Side-chain substitutions in a minibinder against a DNA-binding protein

An arginine stood out on one helix of the target, a DNA-binding protein or possibly one domain of it. Its charged tip offered a partner for polar groups, and its long stem a surface for hydrophobic ones. The starting design, a 92-residue minibinder, used both. All structures and outcomes described here were computed predictions, and none was measured at the bench.

Target sequence: MVKDNETVIQEFNELVNMSASELEQWLKSEDSTSSGWSKDDGSGETVGHDSGRKIIEILKKNPKKDPEGYEQDDIDHMRKVVAYCKRHLAQEEKAKKDTDSKSYKSLKNWGHDALKA

Starting design: GEEETGEELEERERRDRRKIEEVYRLFAEKLREAGFSERKIRRLMRKIRREVGNEPESRIAMMKIDEVLFQEKDFEEVNEVFEEVFERVMLQ

Predicted starting complex, target first:
Amino acid sequence: MVKDNETVIQEFNELVNMSASELEQWLKSEDSTSSGWSKDDGSGETVGHDSGRKIIEILKKNPKKDPEGYEQDDIDHMRKVVAYCKRHLAQEEKAKKDTDSKSYKSLKNWGHDALKA
Amino acid sequence: GEEETGEELEERERRDRRKIEEVYRLFAEKLREAGFSERKIRRLMRKIRREVGNEPESRIAMMKIDEVLFQEKDFEEVNEVFEEVFERVMLQ
């Protein structure tokens, strides 16, 4: 069942626990790049990096996190962020806190730092 | 912390590969039951298999599958099917 926008927004703001500044800094690191997979469009950018950039823009556009302050295109991306984070946290056991793991680094590209949770 | 032995790693990788193959099979089946065309199913599963490749860890494979699904124009529809598959195979 597809979640309504209000639920997606609430879950996004709970799961994305990195600030725009923290995520910006992370995406410049070599570790953020080594954990990703290239987009299917030949751009050379990873799917995770593309997502991280969109998350930064969402956070900067609505810094007060006003539930009525999100554009629908941004909510559409927030829905993907929620699906990604929830699915992959649900199967985490040991690797959540292993900062060298692909899953830890990949989740950070999507705005979730497991050490802050 | 506890460290995984080489034998334990090999056994986990075998179990994970079985899970990945089961996800492929069940996802294609559930997409068909949901009314997706054979052309769409074939194209999507080809993208998924290409992205996942020989990945030995099932949870990383699920992340790779998600990244394929997120690029689909019909993401919400395919994701709803994948949620059922993920819960059945990965969260048992």

That arginine, target R87, formed a salt bridge with binder D66, donated a hydrogen bond to binder N79, and lay against binder F82 and F86. The binder's third helix also set M63 against target W37, Y84 and H88, and F70 against target K80, Y84 and W110, while its fourth helix reached the target's amino terminus. Each mutant was made from, and compared with, the best design so far, called the reference.

The first mutant combined M62N and F86N, and it ranked lower than the starting design. Both asparagines hydrogen-bonded to target Q91, and binder N62 also met target H88, but the phenyl ring that had covered target R87 and Q91 was gone. The new bonds may not have repaid the cost of taking polar amides out of water.

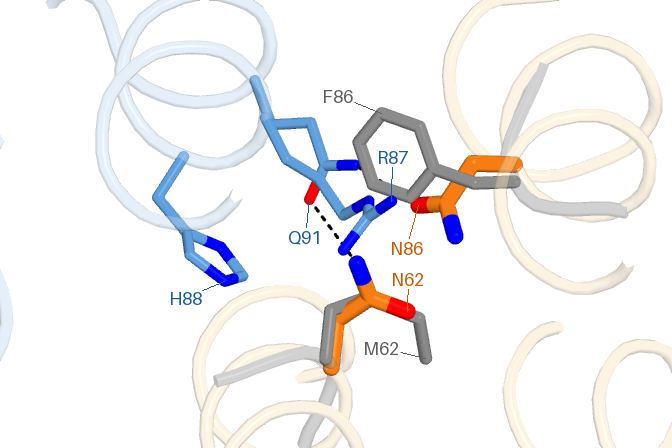
M62N and F86N near target R87, H88 and Q91, with old side chains in gray, new ones in orange and target residues in blue. Dashes in these pictures mark polar contacts in a single prediction; some don't hold up in repeat predictions, and the text doesn't count them.

D66I and E67D, neighbors on the third helix, together gave a predicted loss. Isoleucine still lay against target R87 but could not form the salt bridge, and the shorter acid at position 67 only grazed target W37 and V47, where glutamate had rested. Either the missing charge pair or the shorter reach could have been responsible.

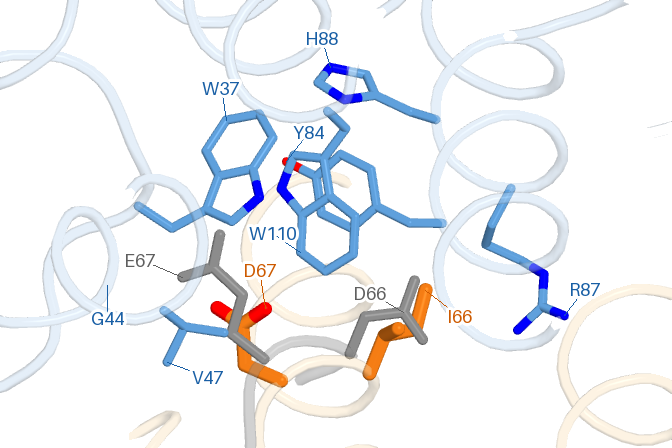
D66I and E67D with nearby target residues, including W37, V47, Y84 and R87.

With E51R and E76N, computed binding went up. On the fourth helix, binder E76 had paired with target R79 but also sat near the like charge of target D76. Asparagine kept a hydrogen bond to that arginine and contact with target V2, plausibly without the repulsion. Binder R51, on the second helix, only brushed target W37, though its share was not tested separately. This mutant became the reference.

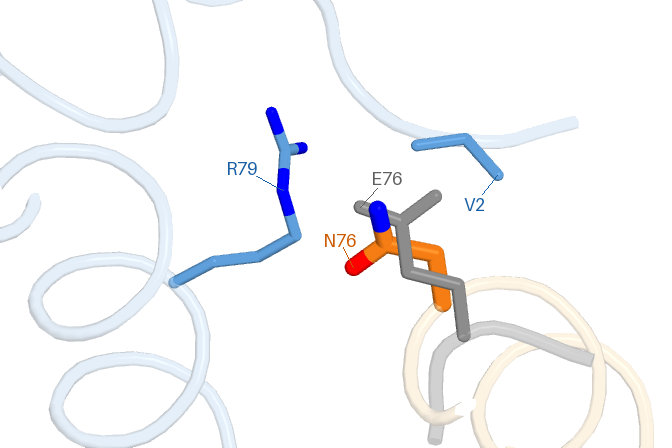
E76N beside target V2 and R79.

The pair E83L and F86M produced a large predicted loss. In the reference, binder E83 had lightly touched target R87, and binder F86 had rested on target R87 and Q91. The mutant could not be placed reliably on the target, so there were no new contacts to explain the result.

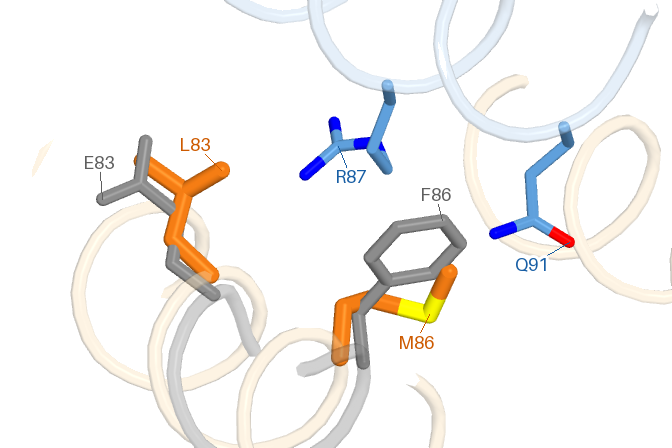
E83L and F86M, shown with target R87 and Q91.

A mutant carrying M62H and N76W ranked far lower. Histidine extended the contact at position 62 from target Q91 to R87 and H88, and hydrogen-bonded to the glutamine. Tryptophan lay along target R79 and K80 but gave up the hydrogen bond to that arginine, and binder E80 lost its bond to the backbone of target V2. Those polar links may have mattered more than the added bulk.

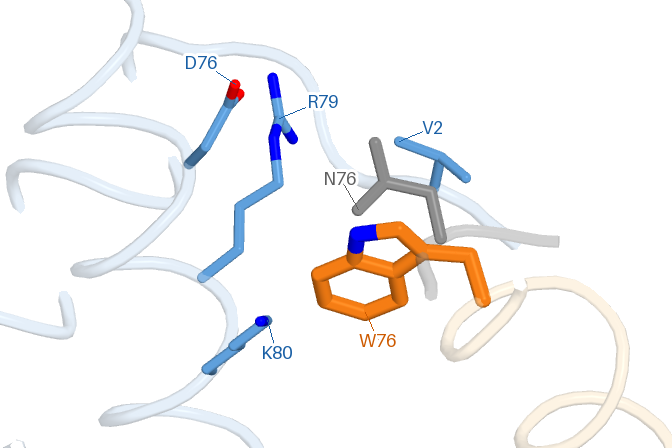
N76W among target V2, D76, R79 and K80.

When N76W was paired with D66E instead, the predicted effect was negative. Glutamate preserved aspartate's bonds to target R87 and H88. Tryptophan now touched target V2, K3, V8 and R79 and hydrogen-bonded to target D76, yet the same hydrogen bonds to target R79 and V2 disappeared. The repetition cast suspicion on the tryptophan, although it was never tried alone.

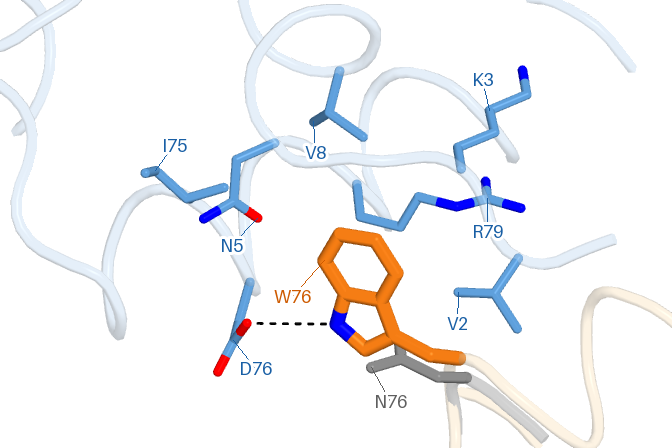
N76W with surrounding target residues, including V2, K3, V8, D76 and R79.

N79D alone left computed binding about the same. The hydrogen bond to target R87 became a salt bridge, and binder R51 gained a bond to the backbone of target S38. A charged group is costlier to strip of water than an amide, which may have offset the added attraction. The reference kept its asparagine.

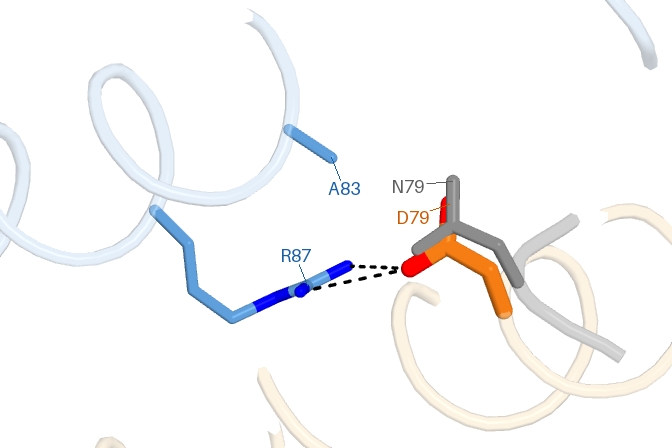
N79D next to target A83 and R87.

Computed binding fell sharply with F70G and F75M. In the reference, binder F70 had lain against target K80, Y84 and W110, and binder F75 against target R79 and K80. No dependable arrangement of the mutant complex emerged. Removing both rings probably cost important packing, and glycine may also have loosened the third helix.

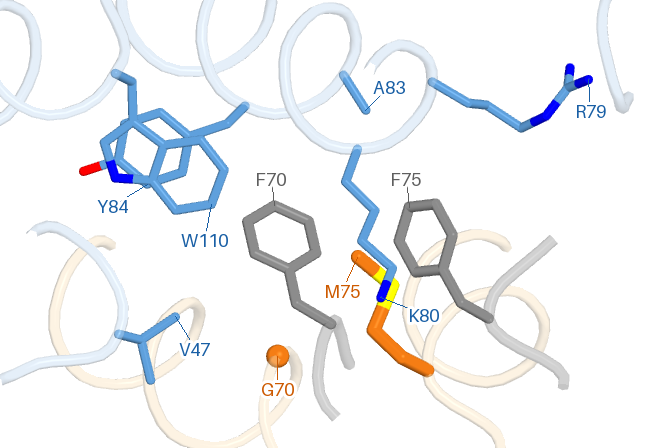
F70G and F75M, shown with target residues including R79, K80, Y84 and W110.

The single substitution F75W brought a predicted gain. The larger ring retained the contacts with target R79 and K80 and extended to A83, suggesting that phenylalanine had left useful surface uncovered. Elsewhere, binder I60 reached target K102, binder M63 reached target S106, and binder Q71 bonded to the backbone of target D40. W75 was carried forward in the new reference.

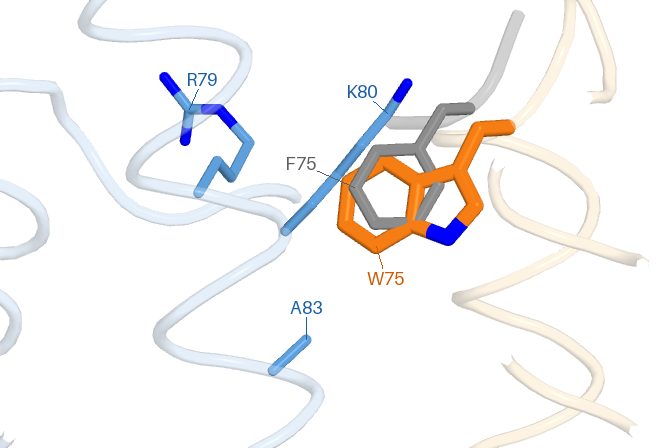
F75W against target R79, K80 and A83.

N76H with F86I ranked lower. Position 76 made only glancing contact before and after, while isoleucine lost target Q91 and scarcely reached R87. Binder W75 also slipped off target A83, and binder R59 and E80 lost their hydrogen bonds to target S103 and the M1 backbone, respectively. Such scattered losses suggested a shift of the whole binder, which either substitution might have caused.

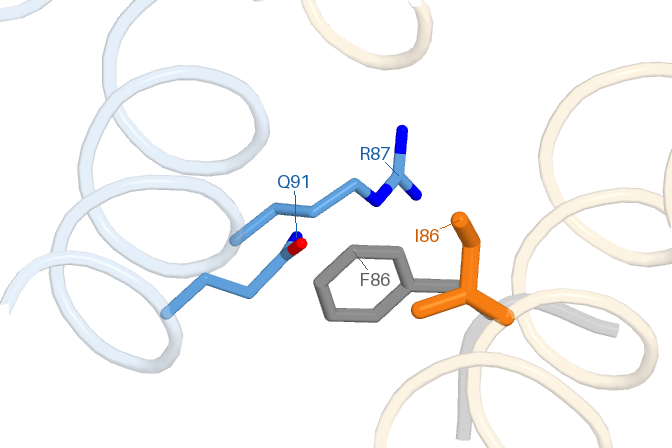
F86I beside target R87 and Q91.

For R59H and F70Y, the predicted effect was positive. Tyrosine kept the contacts with target K80 and W110, left Y84, and settled against target V47, D50, S51 and H77, with a hydrogen bond to D50. An aromatic ring tipped with a hydroxyl seemed well suited to this partly polar pocket. Histidine stayed on target Q91 without arginine's bond to target S103. The contacts pointed to tyrosine, but the effects were not separated, and both substitutions entered the reference.

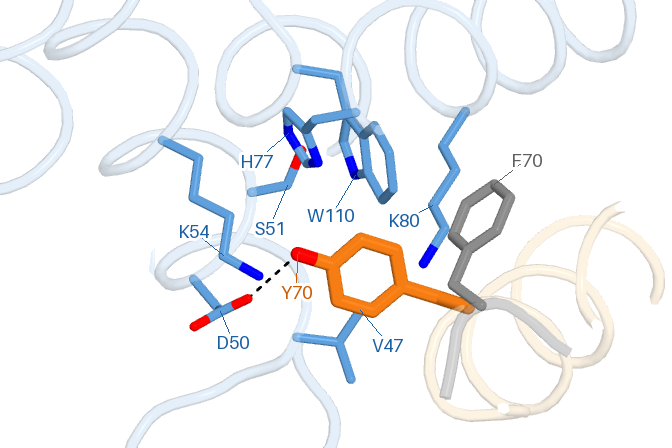
F70Y among target V47, D50, S51, K54, H77, K80 and W110.

E67M made no appreciable difference to the ranking and was not kept. Glutamate had touched target V47, and methionine added target W37 and Y84. Binder R51 gained a salt bridge with target D40, while binder I60 left target K102. A negative charge at position 67 appeared dispensable.

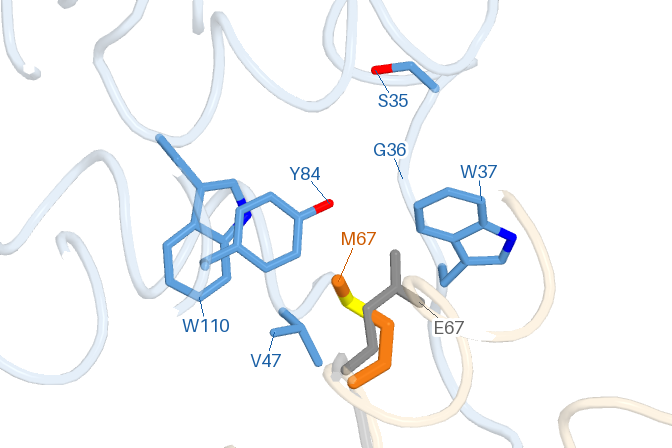
E67M with target residues including W37, V47, Y84 and W110.

The predicted effect of Q71E was neutral, so the reference stood. Like glutamine, glutamate touched target V47, but it also reached target K39 and D40 and bonded to the latter's backbone. This brought acidic side chains close together, and their repulsion may have cancelled the benefit.

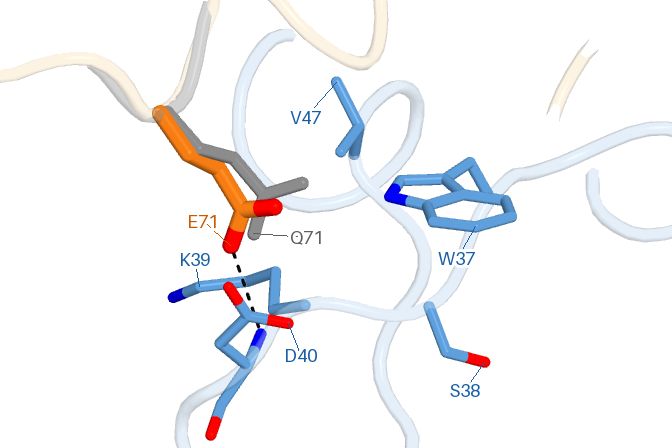
Q71E near target W37, S38, K39, D40 and V47.

Together, N79L and L91G sent computed binding far down. Leucine could not supply the hydrogen bond to target R87, and glycine lost the contact with target A90. Although both changes lay on the fourth helix, binder Y70 on the third also parted from target V47 and D50. One or both of the original residues may have helped hold the binder in position.

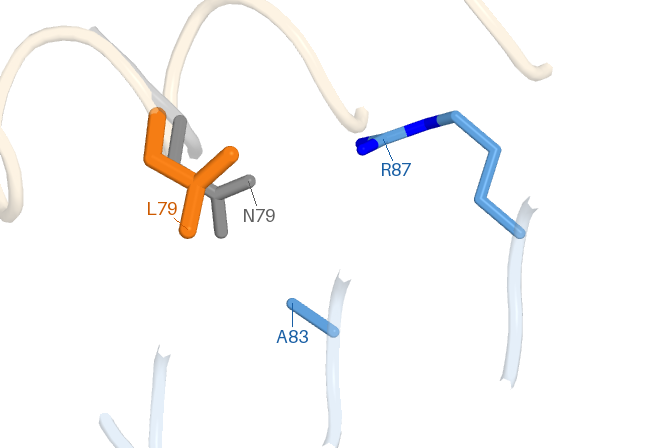
N79L next to target A83 and R87.

The K47I mutant ranked about level with the reference and was set aside. Lysine, on the second helix, had made no lasting contact with the target, whereas isoleucine leaned on target W37. Extra hydrophobic contact with this loop residue apparently added little, as E67M had also suggested.

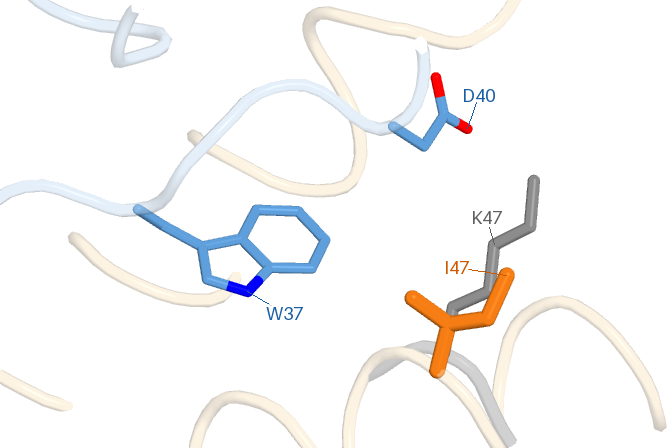
K47I near target W37 and D40.

Combining Q71S and F86V produced neither a clear predicted gain nor a loss, and neither was retained. Serine let go of target V47, and valine stayed on target R87 but not Q91. Binder R51 left target W37, while binder Y70 and E80 gained bonds to the backbones of target S51 and V2, perhaps in compensation. A ring at position 86 was therefore not essential in this setting.

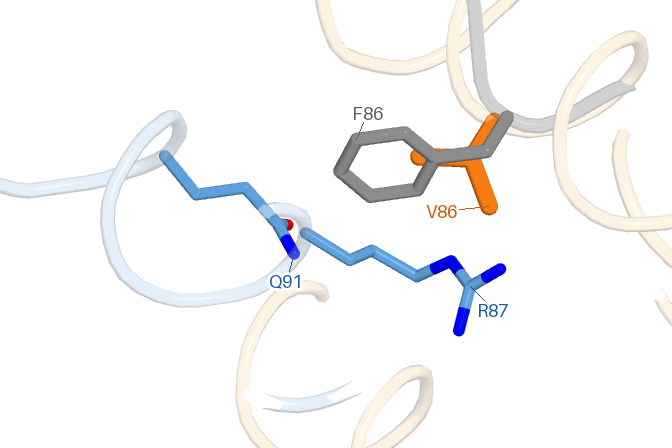
F86V beside target R87 and Q91.

With E80V, computed binding held roughly steady. Glutamate had rested against target M1 and hydrogen-bonded to its backbone, whereas valine hardly reached it. Chain ends are often mobile, which might explain why this link counted for little. The reference was unchanged.

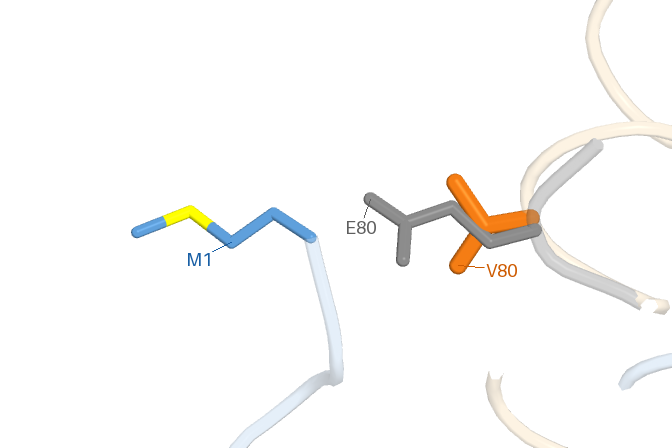
E80V near target M1.

M63L ranked about the same as the reference and was not adopted. Leucine kept target H88 but exchanged target S103 and S106 for Y84, and binder E67 gained a bond to the backbone of target W37. Either hydrophobic side chain seemed able to fill this space.

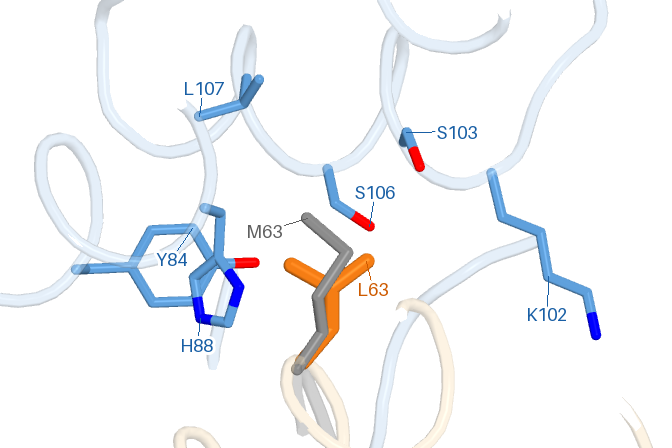
M63L among target Y84, H88, K102, S103, S106 and L107.

The best design overall carried E51R, R59H, F70Y, F75W and E76N. It ranked far higher than the starting design, and its interface was predicted with confidence.

Final design: GEEETGEELEERERRDRRKIEEVYRLFAEKLREAGFSERKIRRLMRKIRRRVGNEPESHIAMMKIDEVLYQEKDWNEVNEVFEEVFERVMLQ

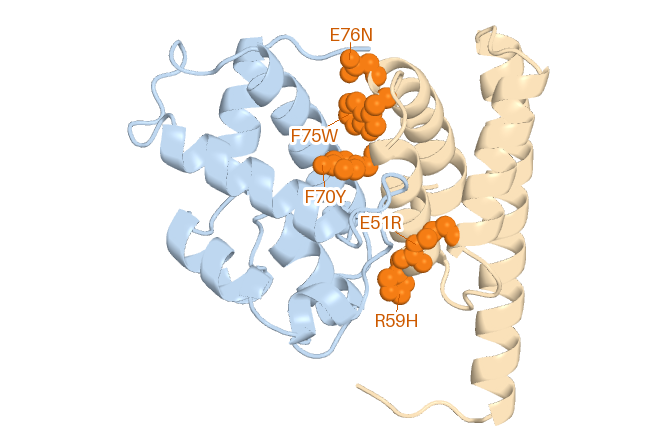
The final complex, with the target in pale blue, the binder in pale orange and the side chains that differ from the start as orange spheres.

Against this target, the predictions favored an interface carried by the binder's third and fourth helices, with large aromatic side chains at positions 70 and 75. Tryptophan at 75, spanning target R79, K80 and A83, was the only substitution shown to give a predicted gain alone. Tyrosine at 70, which arrived with histidine at 59, combined packing against target K80 and W110 with a hydrogen bond to target D50.

Around target R87, the favored arrangement had aspartate at binder position 66, a hydrogen-bond acceptor such as asparagine or aspartate at 79, and hydrophobic residues at 82 and 86. Phenylalanine was the safest choice at 86, although valine was tolerated in one pairing. Leucine at 91 covered target A90, methionine or leucine served at 63, and a small neutral amide appeared to suit 76, between opposite target charges.

The changes to avoid, all judged from paired substitutions, were removing the rings at 70 and 75, placing a bulky ring at 76, replacing the polar partners of target R87 with hydrophobic residues, and trimming 91 to glycine. Additional contacts with the target stretch from W37 to D40 did not by themselves raise predicted binding.